Researcher: The target is a putative cat1 operon transcriptional activator from Sphingomonas sp. EC-HK361, possibly just one domain of it. The binder is a nanobody, and both chains are numbered sequentially.

Target sequence: MYDVKHLRYFVAVATERSFTRGAERLNMAQPPLSRRIHEMEEELGTKLFDREARPLALTATGQLFYEQAIQVIQRAELSTAEQKPATVAE

Starting nanobody: QVQLQESGGGLVQPGGSLRLSCAASGSSFSSYNMGWYRQAPGKQRELVAAIDSDGYTSYADSVKGRFTISRDNAKNTVYLQMNSLKPEDTAVYYCTAVRDGGDYSYWGQGTQVTVSS

Modelled complex:
Amino acid sequence: MYDVKHLRYFVAVATERSFTRGAERLNMAQPPLSRRIHEMEEELGTKLFDREARPLALTATGQLFYEQAIQVIQRAELSTAEQKPATVAE
Amino acid sequence: QVQLQESGGGLVQPGGSLRLSCAASGSSFSSYNMGWYRQAPGKQRELVAAIDSDGYTSYADSVKGRFTISRDNAKNTVYLQMNSLKPEDTAVYYCTAVRDGGDYSYWGQGTQVTVSS
């Protein structure tokens, strides 16, 4: 089962259009990042990236998933903020 | 909010060694992906080494075999052991942190490393 963390991995690679640059953005090596995205694709039963495209591109399903991933991440951040006191350190 | 403080920089002769340390303040250090960037004058910052929250490491090609990144979660500290230093390693080195699953990078103030004969 994947969660918001996995969505952020996906979004990082999609934004950079590169597994390597996505991994660098997250202070990760490319192999573990790629593996987690592959696990997501297996769970979903579909490919999210067209790995043959230069630069890297989303599949049609990947584009729809990207739009939904952004919404889920945004809602998760709001839920976390509502659960924590607003008196965060200045 | 994570604050990062680098130490261990200095002047060293070619072929020498230095060990950089980066102390992180706050809890949850073990859930951060840690990295070292460097920036030489007039050049863009480049990622030198990273170690993720699971301990998986990666290195820039220019430093493979010479630099080793490690972390000690009990001390909230990440290290960069730099061996066989060359003049082209001269730069300001920055410790960076990205929470695993996050997208914001925290940066230290930097420590100068100068390799000169």

Where does the nanobody sit?

Modeller: Around the target loop that carries Asn27 and Ala29, and on the neighbouring helices. Binder Asn33, Ala50, Thr96 and Val98 surround target Asn27, while CDR3 reaches toward target Lys5, Arg8 and Tyr9. At the edges, binder Asp54 pairs with target Arg36, and binder Leu47 rests on target Glu24. Every structure and outcome here is a computed prediction, with nothing measured in an assay.

Researcher: The starting design is the current lead. How does the first trial, p.Gly35Phe/p.Asp100Tyr, compare?

Modeller: It ranks far lower, and the variant cannot be placed reliably. Binder Asp100 in CDR3 normally forms a salt bridge with target Lys5 and a hydrogen bond to target Tyr9. Tyrosine removes the charge, while phenylalanine adds a ring where CDR1 Gly35 grazes target Asn27. Either could be responsible.

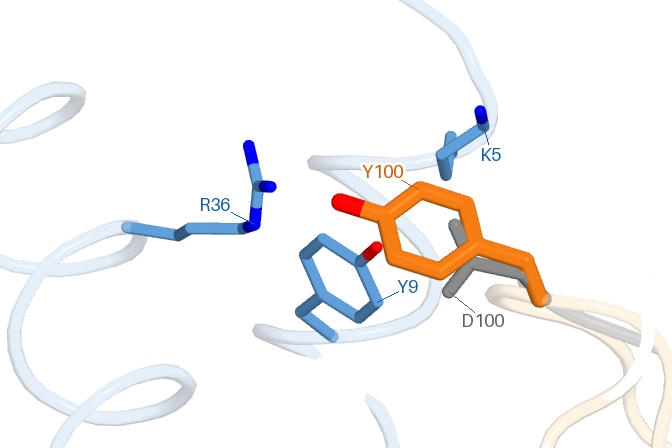
p.Asp100Tyr overlaid on the earlier pose near target Lys5, Tyr9 and Arg36, with the old side chain gray, the new one orange and target residues blue. Throughout, dashed lines are the polar contacts of just the one model drawn; the discussion ignores those that don't recur across predictions.

Researcher: What about p.Asn33Asp/p.Ser58Tyr?

Modeller: The pair is predicted to be very harmful, leaving the pose uncertain. In the current lead, CDR1 Asn33 hydrogen-bonds to the backbone of target Leu26, and through its own backbone to target Asn27. Aspartate lacks the side-chain amide that can donate such a bond. Tyrosine may also be too large where CDR2 Ser58 meets target Ala29.

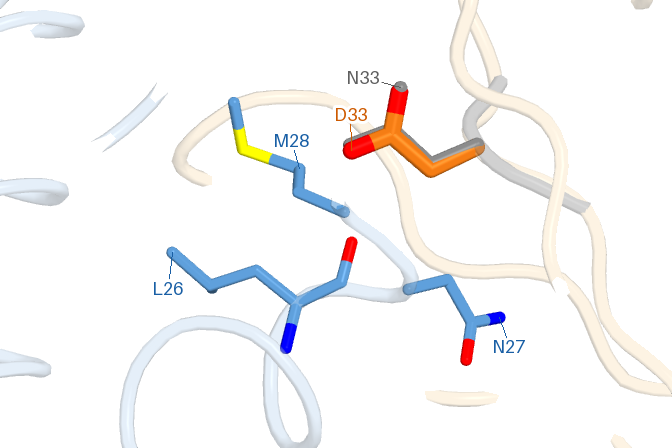
p.Asn33Asp overlaid on the earlier pose beside target Leu26, Asn27 and Met28.

Researcher: And p.Tyr56Glu/p.Asp103Asn?

Modeller: It underperforms in silico. CDR2 Tyr56 covers target Ala29 and Pro32, a nonpolar surface suited to a ring, whereas glutamate only brushes Pro32. In CDR3, Asn103 trades the salt bridge with target Arg8 for a hydrogen bond to target Glu77. Binder Tyr104 gains contact with target Gln83, apparently too little to compensate.

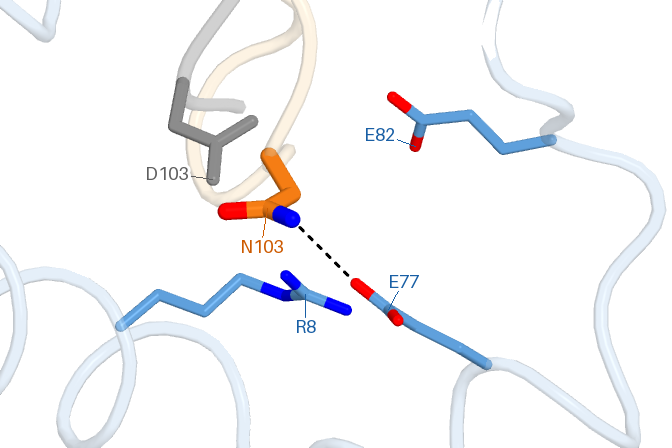
p.Asp103Asn with target Arg8, Glu77 and Glu82.

Researcher: How does p.Asn33Arg/p.Ser58Tyr do?

Modeller: The predicted effect is strongly negative, and no dependable pose emerges. Arginine can donate hydrogen bonds, but may be too long for the place binder Asn33 occupies against target Leu26 and Asn27. Both substitutions at 33 come with Tyr58, however, so the tyrosine could explain both results.

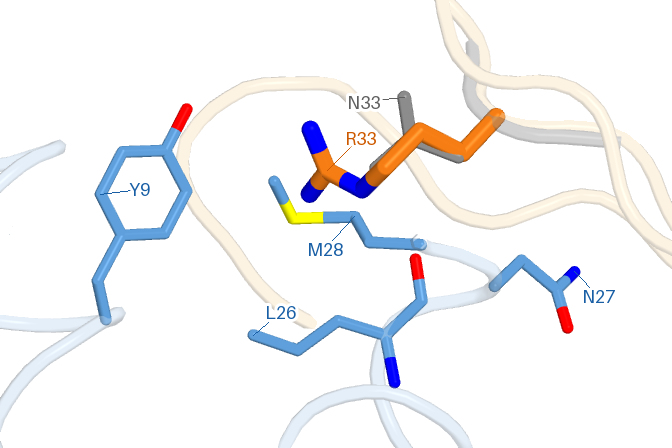
p.Asn33Arg overlaid on the earlier pose near target Tyr9, Leu26, Asn27 and Met28.

Researcher: What happens with p.Ala97His/p.Asp100Tyr?

Modeller: It is predicted to destabilize the complex severely, and its placement is unreliable. Binder position 100 again loses the charge that complements target Lys5. Histidine also enlarges CDR3 Ala97, which only skims target Asn27, so the tyrosine is still not tested alone.

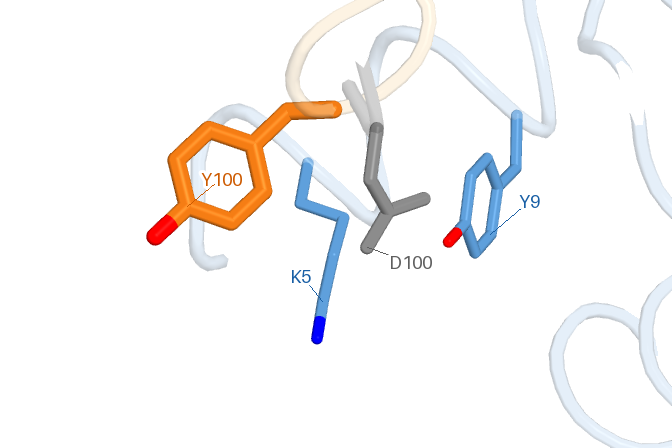
p.Asp100Tyr with target Lys5 and Tyr9.

Researcher: Next is p.Asp52Ser/p.Asp103Ile.

Modeller: That ranks much lower, with no trustworthy pose. Isoleucine cannot replace the salt bridge from binder Asp103 to target Arg8. CDR2 Asp52 has only light contact with target Asn27, Met28 and Pro32, so the contacts say little about the serine's share.

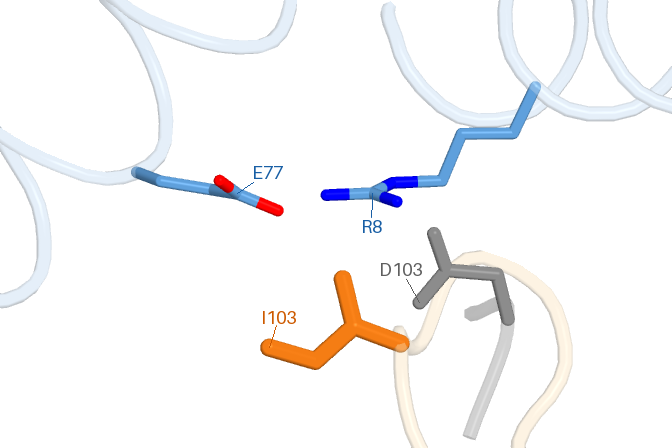
p.Asp103Ile overlaid on the earlier pose near target Arg8 and Glu77.

Researcher: What do the predictions say for p.Asn33Asp/p.Gly101Asp?

Modeller: It underperforms badly in silico, and the pose is unresolved. Binder Asn33 again loses its amide beside target Leu26. CDR3 Gly101 hydrogen-bonds to target Arg8 through its backbone. An acid near arginine sounds attractive, but that bond may depend on a backbone shape that glycine adopts more easily.

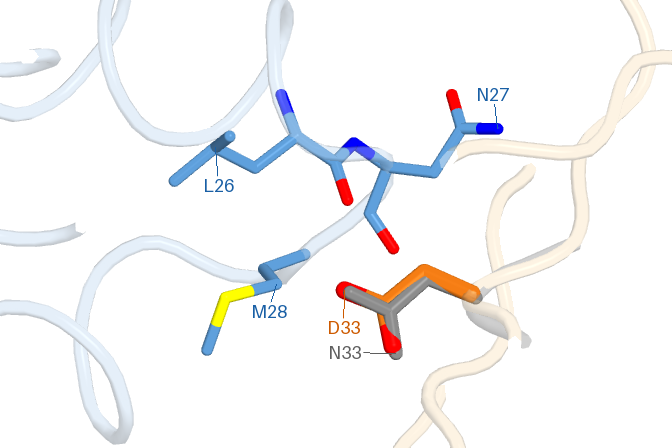
p.Asn33Asp overlaid on the earlier pose next to target Leu26, Asn27 and Met28.

Researcher: And p.Tyr56Arg/p.Gly102Asn?

Modeller: The predicted effect is large and negative, with no convincing placement. Arginine replaces the binder's ring over target Ala29 and Pro32 with a flexible, charged chain. Asparagine adds a side chain at CDR3 Gly102, close to target Arg8 and Leu26, and may restrict the loop.

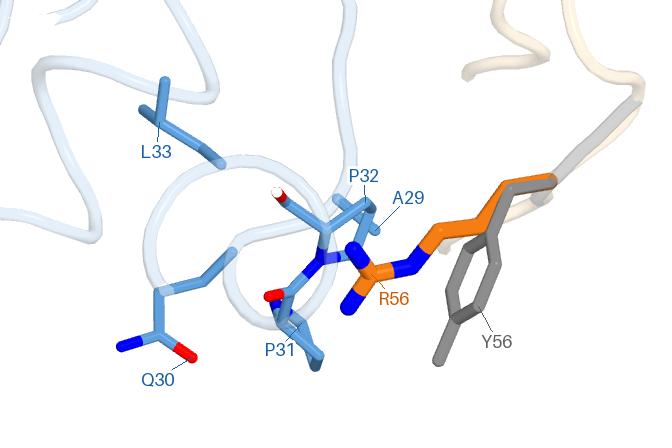
p.Tyr56Arg overlaid on the earlier pose along target residues Ala29 to Leu33.

Researcher: How about p.Val98Thr/p.Asp100Asn, both in CDR3?

Modeller: They are predicted to be very harmful together, and the pose becomes doubtful. Both roughly preserve shape but change chemistry. Threonine puts a hydroxyl where binder Val98 lies against target Leu26 and Asn27, and asparagine removes the charge facing target Lys5. Shape alone seems insufficient in at least one of these places.

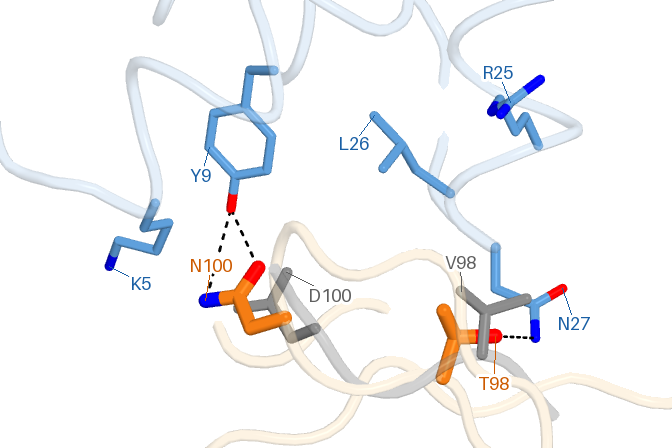
p.Val98Thr/p.Asp100Asn with target Lys5, Tyr9, Arg25, Leu26 and Asn27.

Researcher: What comes of p.Gly35Glu/p.Ile51Leu?

Modeller: It ranks far lower and cannot be positioned with confidence. Binder Gly35 and CDR2 Ile51 both sit at the fringe of target Asn27. As with phenylalanine earlier, there may be no room for a large side chain at 35, though the leucine's effect is not separable.

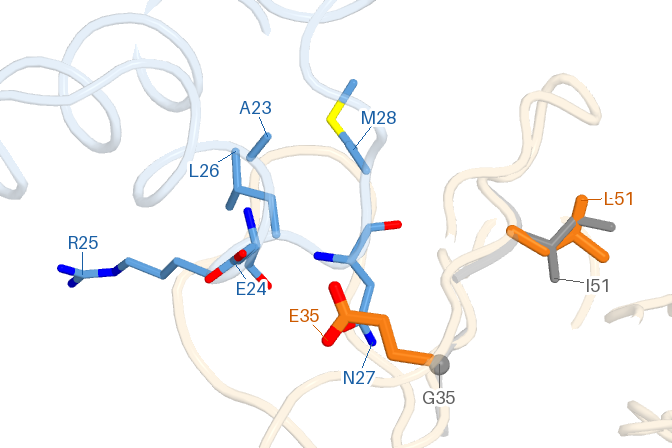
p.Gly35Glu/p.Ile51Leu overlaid on the earlier pose beside target residues Ala23 to Met28.

Researcher: And p.Ser31Leu/p.Arg99Glu?

Modeller: This pair is predicted to destabilize the complex greatly, leaving no reliable pose. Neither CDR1 Ser31 nor CDR3 Arg99 touches the target consistently in the current lead, so the contacts do not explain the result.

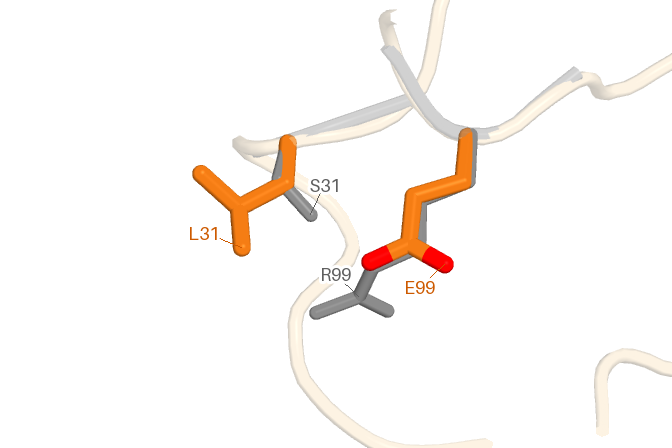
p.Ser31Leu/p.Arg99Glu overlaid on the earlier pose, with no target residue near enough to draw.

Researcher: What about p.Gly101Tyr/p.Ser105Gln?

Modeller: It underperforms in silico by a wide margin, with its placement uncertain. Tyrosine, like aspartate before it, may disturb the backbone bond from binder Gly101 to target Arg8. Glutamine also lengthens CDR3 Ser105, which just reaches target Arg25.

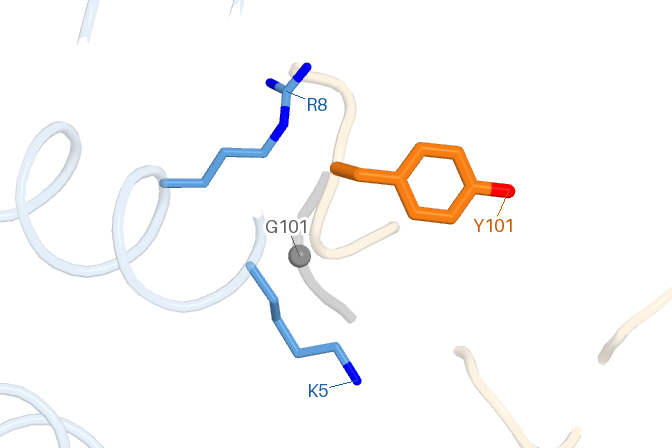
p.Gly101Tyr overlaid on the earlier pose near target Lys5 and Arg8.

Researcher: How does p.Asp103Trp/p.Ser105Thr fare?

Modeller: It outperforms the current lead in silico, and both substitutions are carried forward. Binder position 103 gives up its salt bridge with target Arg8, but the tryptophan settles against target Val11 and Ala12, and its backbone hydrogen-bonds to target Arg25. Binder Thr105 turns a faint contact with Arg25 into a hydrogen bond. Covering nonpolar helix surface with a broad ring plausibly outweighs the lost ion pair, although the two substitutions share the credit.

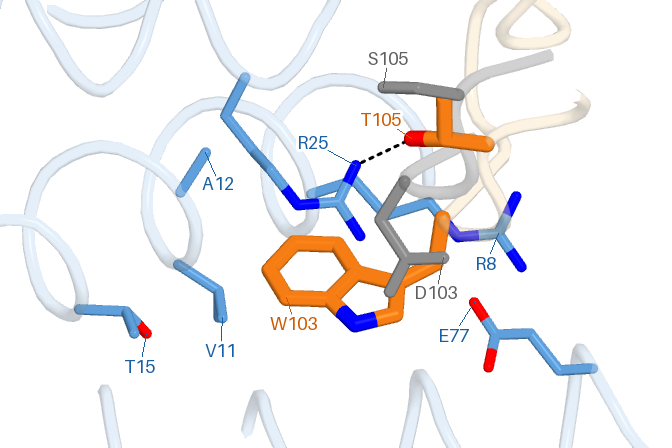
p.Asp103Trp/p.Ser105Thr with target Arg8, Val11, Ala12, Thr15, Arg25 and Glu77.

Researcher: From that design, what does p.Gly102Ser/p.Trp103Asp do?

Modeller: It ranks much lower. Binder Asp103 recovers the salt bridge with target Arg8, but the packing on target Val11 and Ala12 disappears, the pose shifts, and binder Thr105 loses its bond to target Arg25. Binder Ser102 grazes target Arg8 and Leu26 just as glycine does, so the missing ring is the more visible explanation.

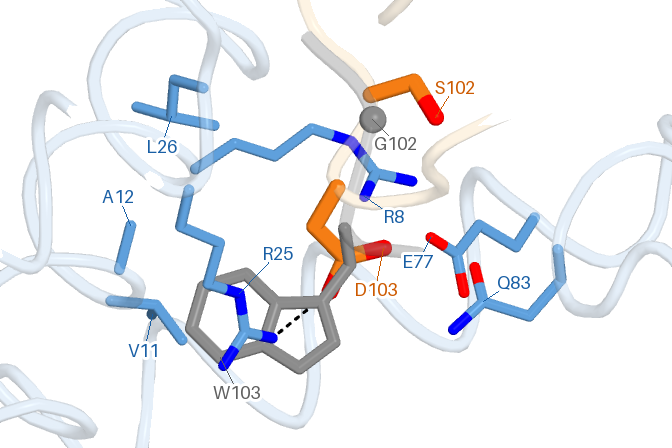
p.Gly102Ser/p.Trp103Asp with target Arg8, Val11, Ala12, Arg25, Leu26, Glu77 and Gln83.

Researcher: And p.Thr96Ala/p.Gly102Asp?

Modeller: The predicted effect is strongly negative, and the pose is unreliable even with binder Trp103 present. Alanine removes the hydroxyl of CDR3 Thr96, a hydrogen-bond partner of target Asn27. Aspartate adds bulk and charge at binder 102, near target Arg8 and Leu26. Either might unsettle the loop.

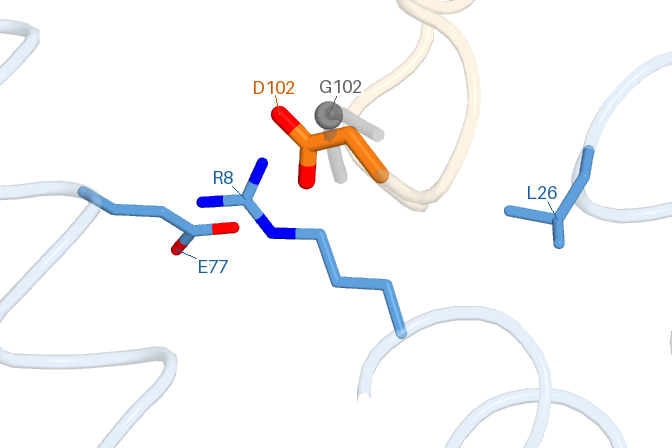
p.Gly102Asp overlaid on the earlier pose near target Arg8, Leu26 and Glu77.

Researcher: What about p.Trp103Asp/p.Thr105Leu?

Modeller: It is predicted to be very harmful. Binder Asp103 pairs with target Arg8 but also lies near target Glu77, a like charge. The ring's packing is gone, and binder Leu105 only skims target Arg25 and Asn27, without threonine's hydrogen bond. New bonds from binder Tyr37 to the target's Glu24 backbone, and from the binder's Thr96 backbone to Asn27, do not rescue it.

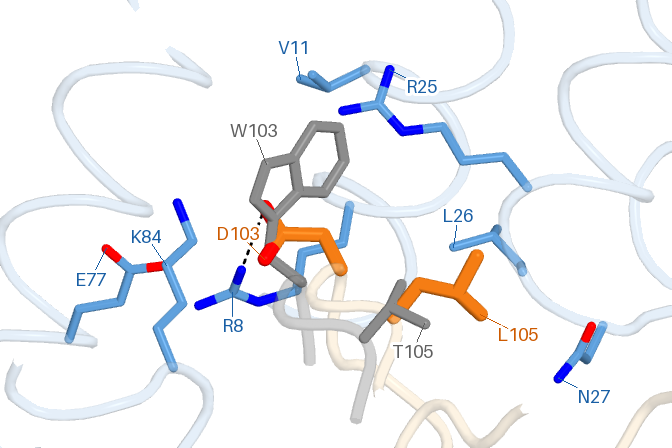
p.Trp103Asp/p.Thr105Leu with target Arg8, Val11, Arg25, Leu26, Asn27, Glu77 and Lys84.

Researcher: And p.Trp103Asp/p.Thr105Arg?

Modeller: It ranks far lower. Binder Arg105 hydrogen-bonds to target Asn27 and to the backbone of target Glu24 and Arg25, yet Asp103 again sits between attraction to target Arg8 and repulsion from target Glu77. Since the return to aspartate fares poorly with each partner substitution, I infer that the tryptophan matters more than these added polar contacts.

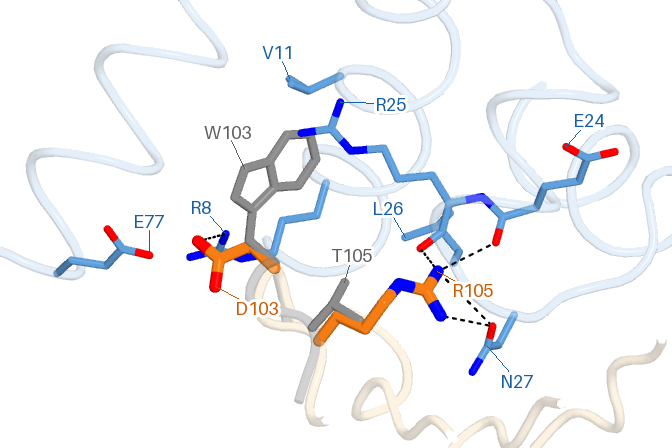
p.Trp103Asp/p.Thr105Arg with target Arg8, Val11, Glu24, Arg25, Leu26, Asn27 and Glu77.

Researcher: How does p.Arg99Met/p.Trp103His compare?

Modeller: It underperforms in silico, though less severely. Methionine removes the positive charge that binder Arg99 holds near target Arg8 in the current lead, but makes no lasting contact. Binder His103 leans on target Glu77 instead of Val11 and Ala12, and binder Thr105 loses its bond to target Arg25. A smaller, more polar ring seems a poor substitute.

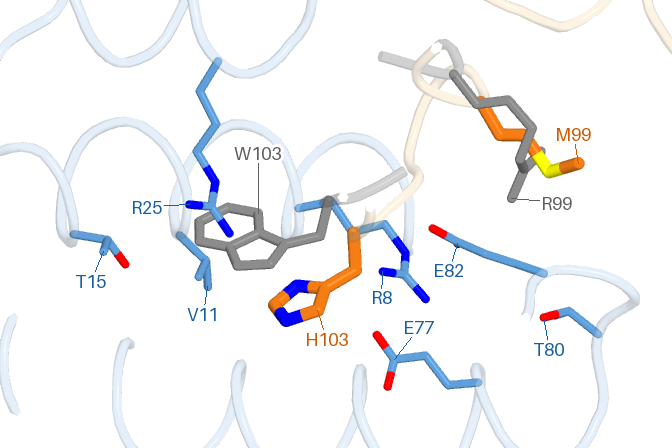
p.Arg99Met/p.Trp103His with target Arg8, Val11, Thr15, Arg25, Glu77, Thr80 and Glu82.

Researcher: What about p.Arg99Lys/p.Tyr104Trp?

Modeller: The pair is predicted to be helpful and joins the current lead. Binder Tyr104 has no persistent target contact, whereas tryptophan lies against target Glu82, Lys84 and Pro85, in a loop near the C-terminus. Binder Lys99 lightly touches Glu82, and the close approach of like charges at target Arg8 is gone. Binder Gly102 gains a backbone hydrogen bond to Arg8, and binder Tyr106 bonds to the target's Gln83 backbone. Broader packing and reduced repulsion could both contribute.

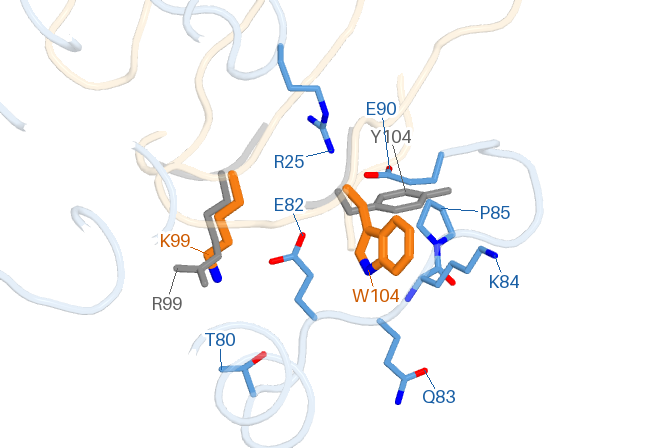
p.Arg99Lys/p.Tyr104Trp with target Arg25, Thr80, Glu82, Gln83, Lys84, Pro85 and Glu90.

Researcher: Which design is best overall?

Modeller: The one carrying p.Arg99Lys/p.Asp103Trp/p.Tyr104Trp/p.Ser105Thr, all in CDR3. It ranks far higher than the start, and its interface is predicted with confidence.

Final nanobody: QVQLQESGGGLVQPGGSLRLSCAASGSSFSSYNMGWYRQAPGKQRELVAAIDSDGYTSYADSVKGRFTISRDNAKNTVYLQMNSLKPEDTAVYYCTAVKDGGWWTYWGQGTQVTVSS

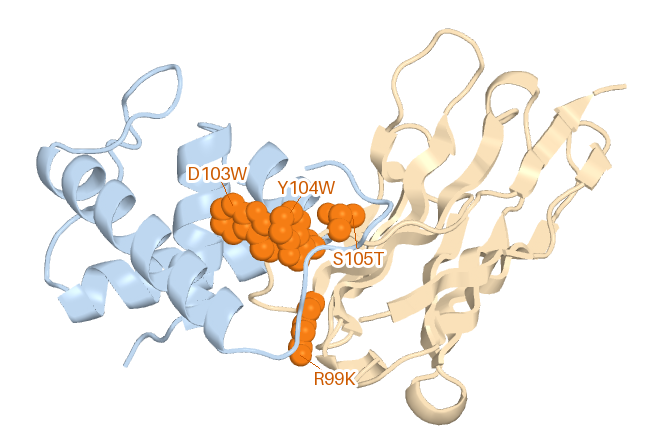
The whole final complex, with the target pale blue, the binder pale orange and the side chains that differ from the start as orange spheres.

Researcher: So what does this target want from a binder?

Modeller: The predictions favor a close fit around target Leu26 and Asn27, with an amide at binder 33, a hydroxyl at 96 and a compact nonpolar side chain at 98. They favor keeping binder Tyr56 and small Ser58 by target Ala29, and acids at binder 54 and 100 for target Arg36 and Lys5.

They also favor large aromatics in CDR3. In the final model, binder Trp103 nestles among target Arg8, Val11, Ile73 and Glu77, with Thr105 bonding to target Arg25. Binder Trp104, Tyr106 and framework Trp107 extend the interface along the target's Glu82 to Val88 stretch, with Lys99 nearby.

They argue against replacing binder glycines 35, 101 and 102, neutralizing Asp100, putting a charge at 56, or trading Trp103 for a salt bridge. Every trial changes two residues at once, so these preferences for single positions remain inferences.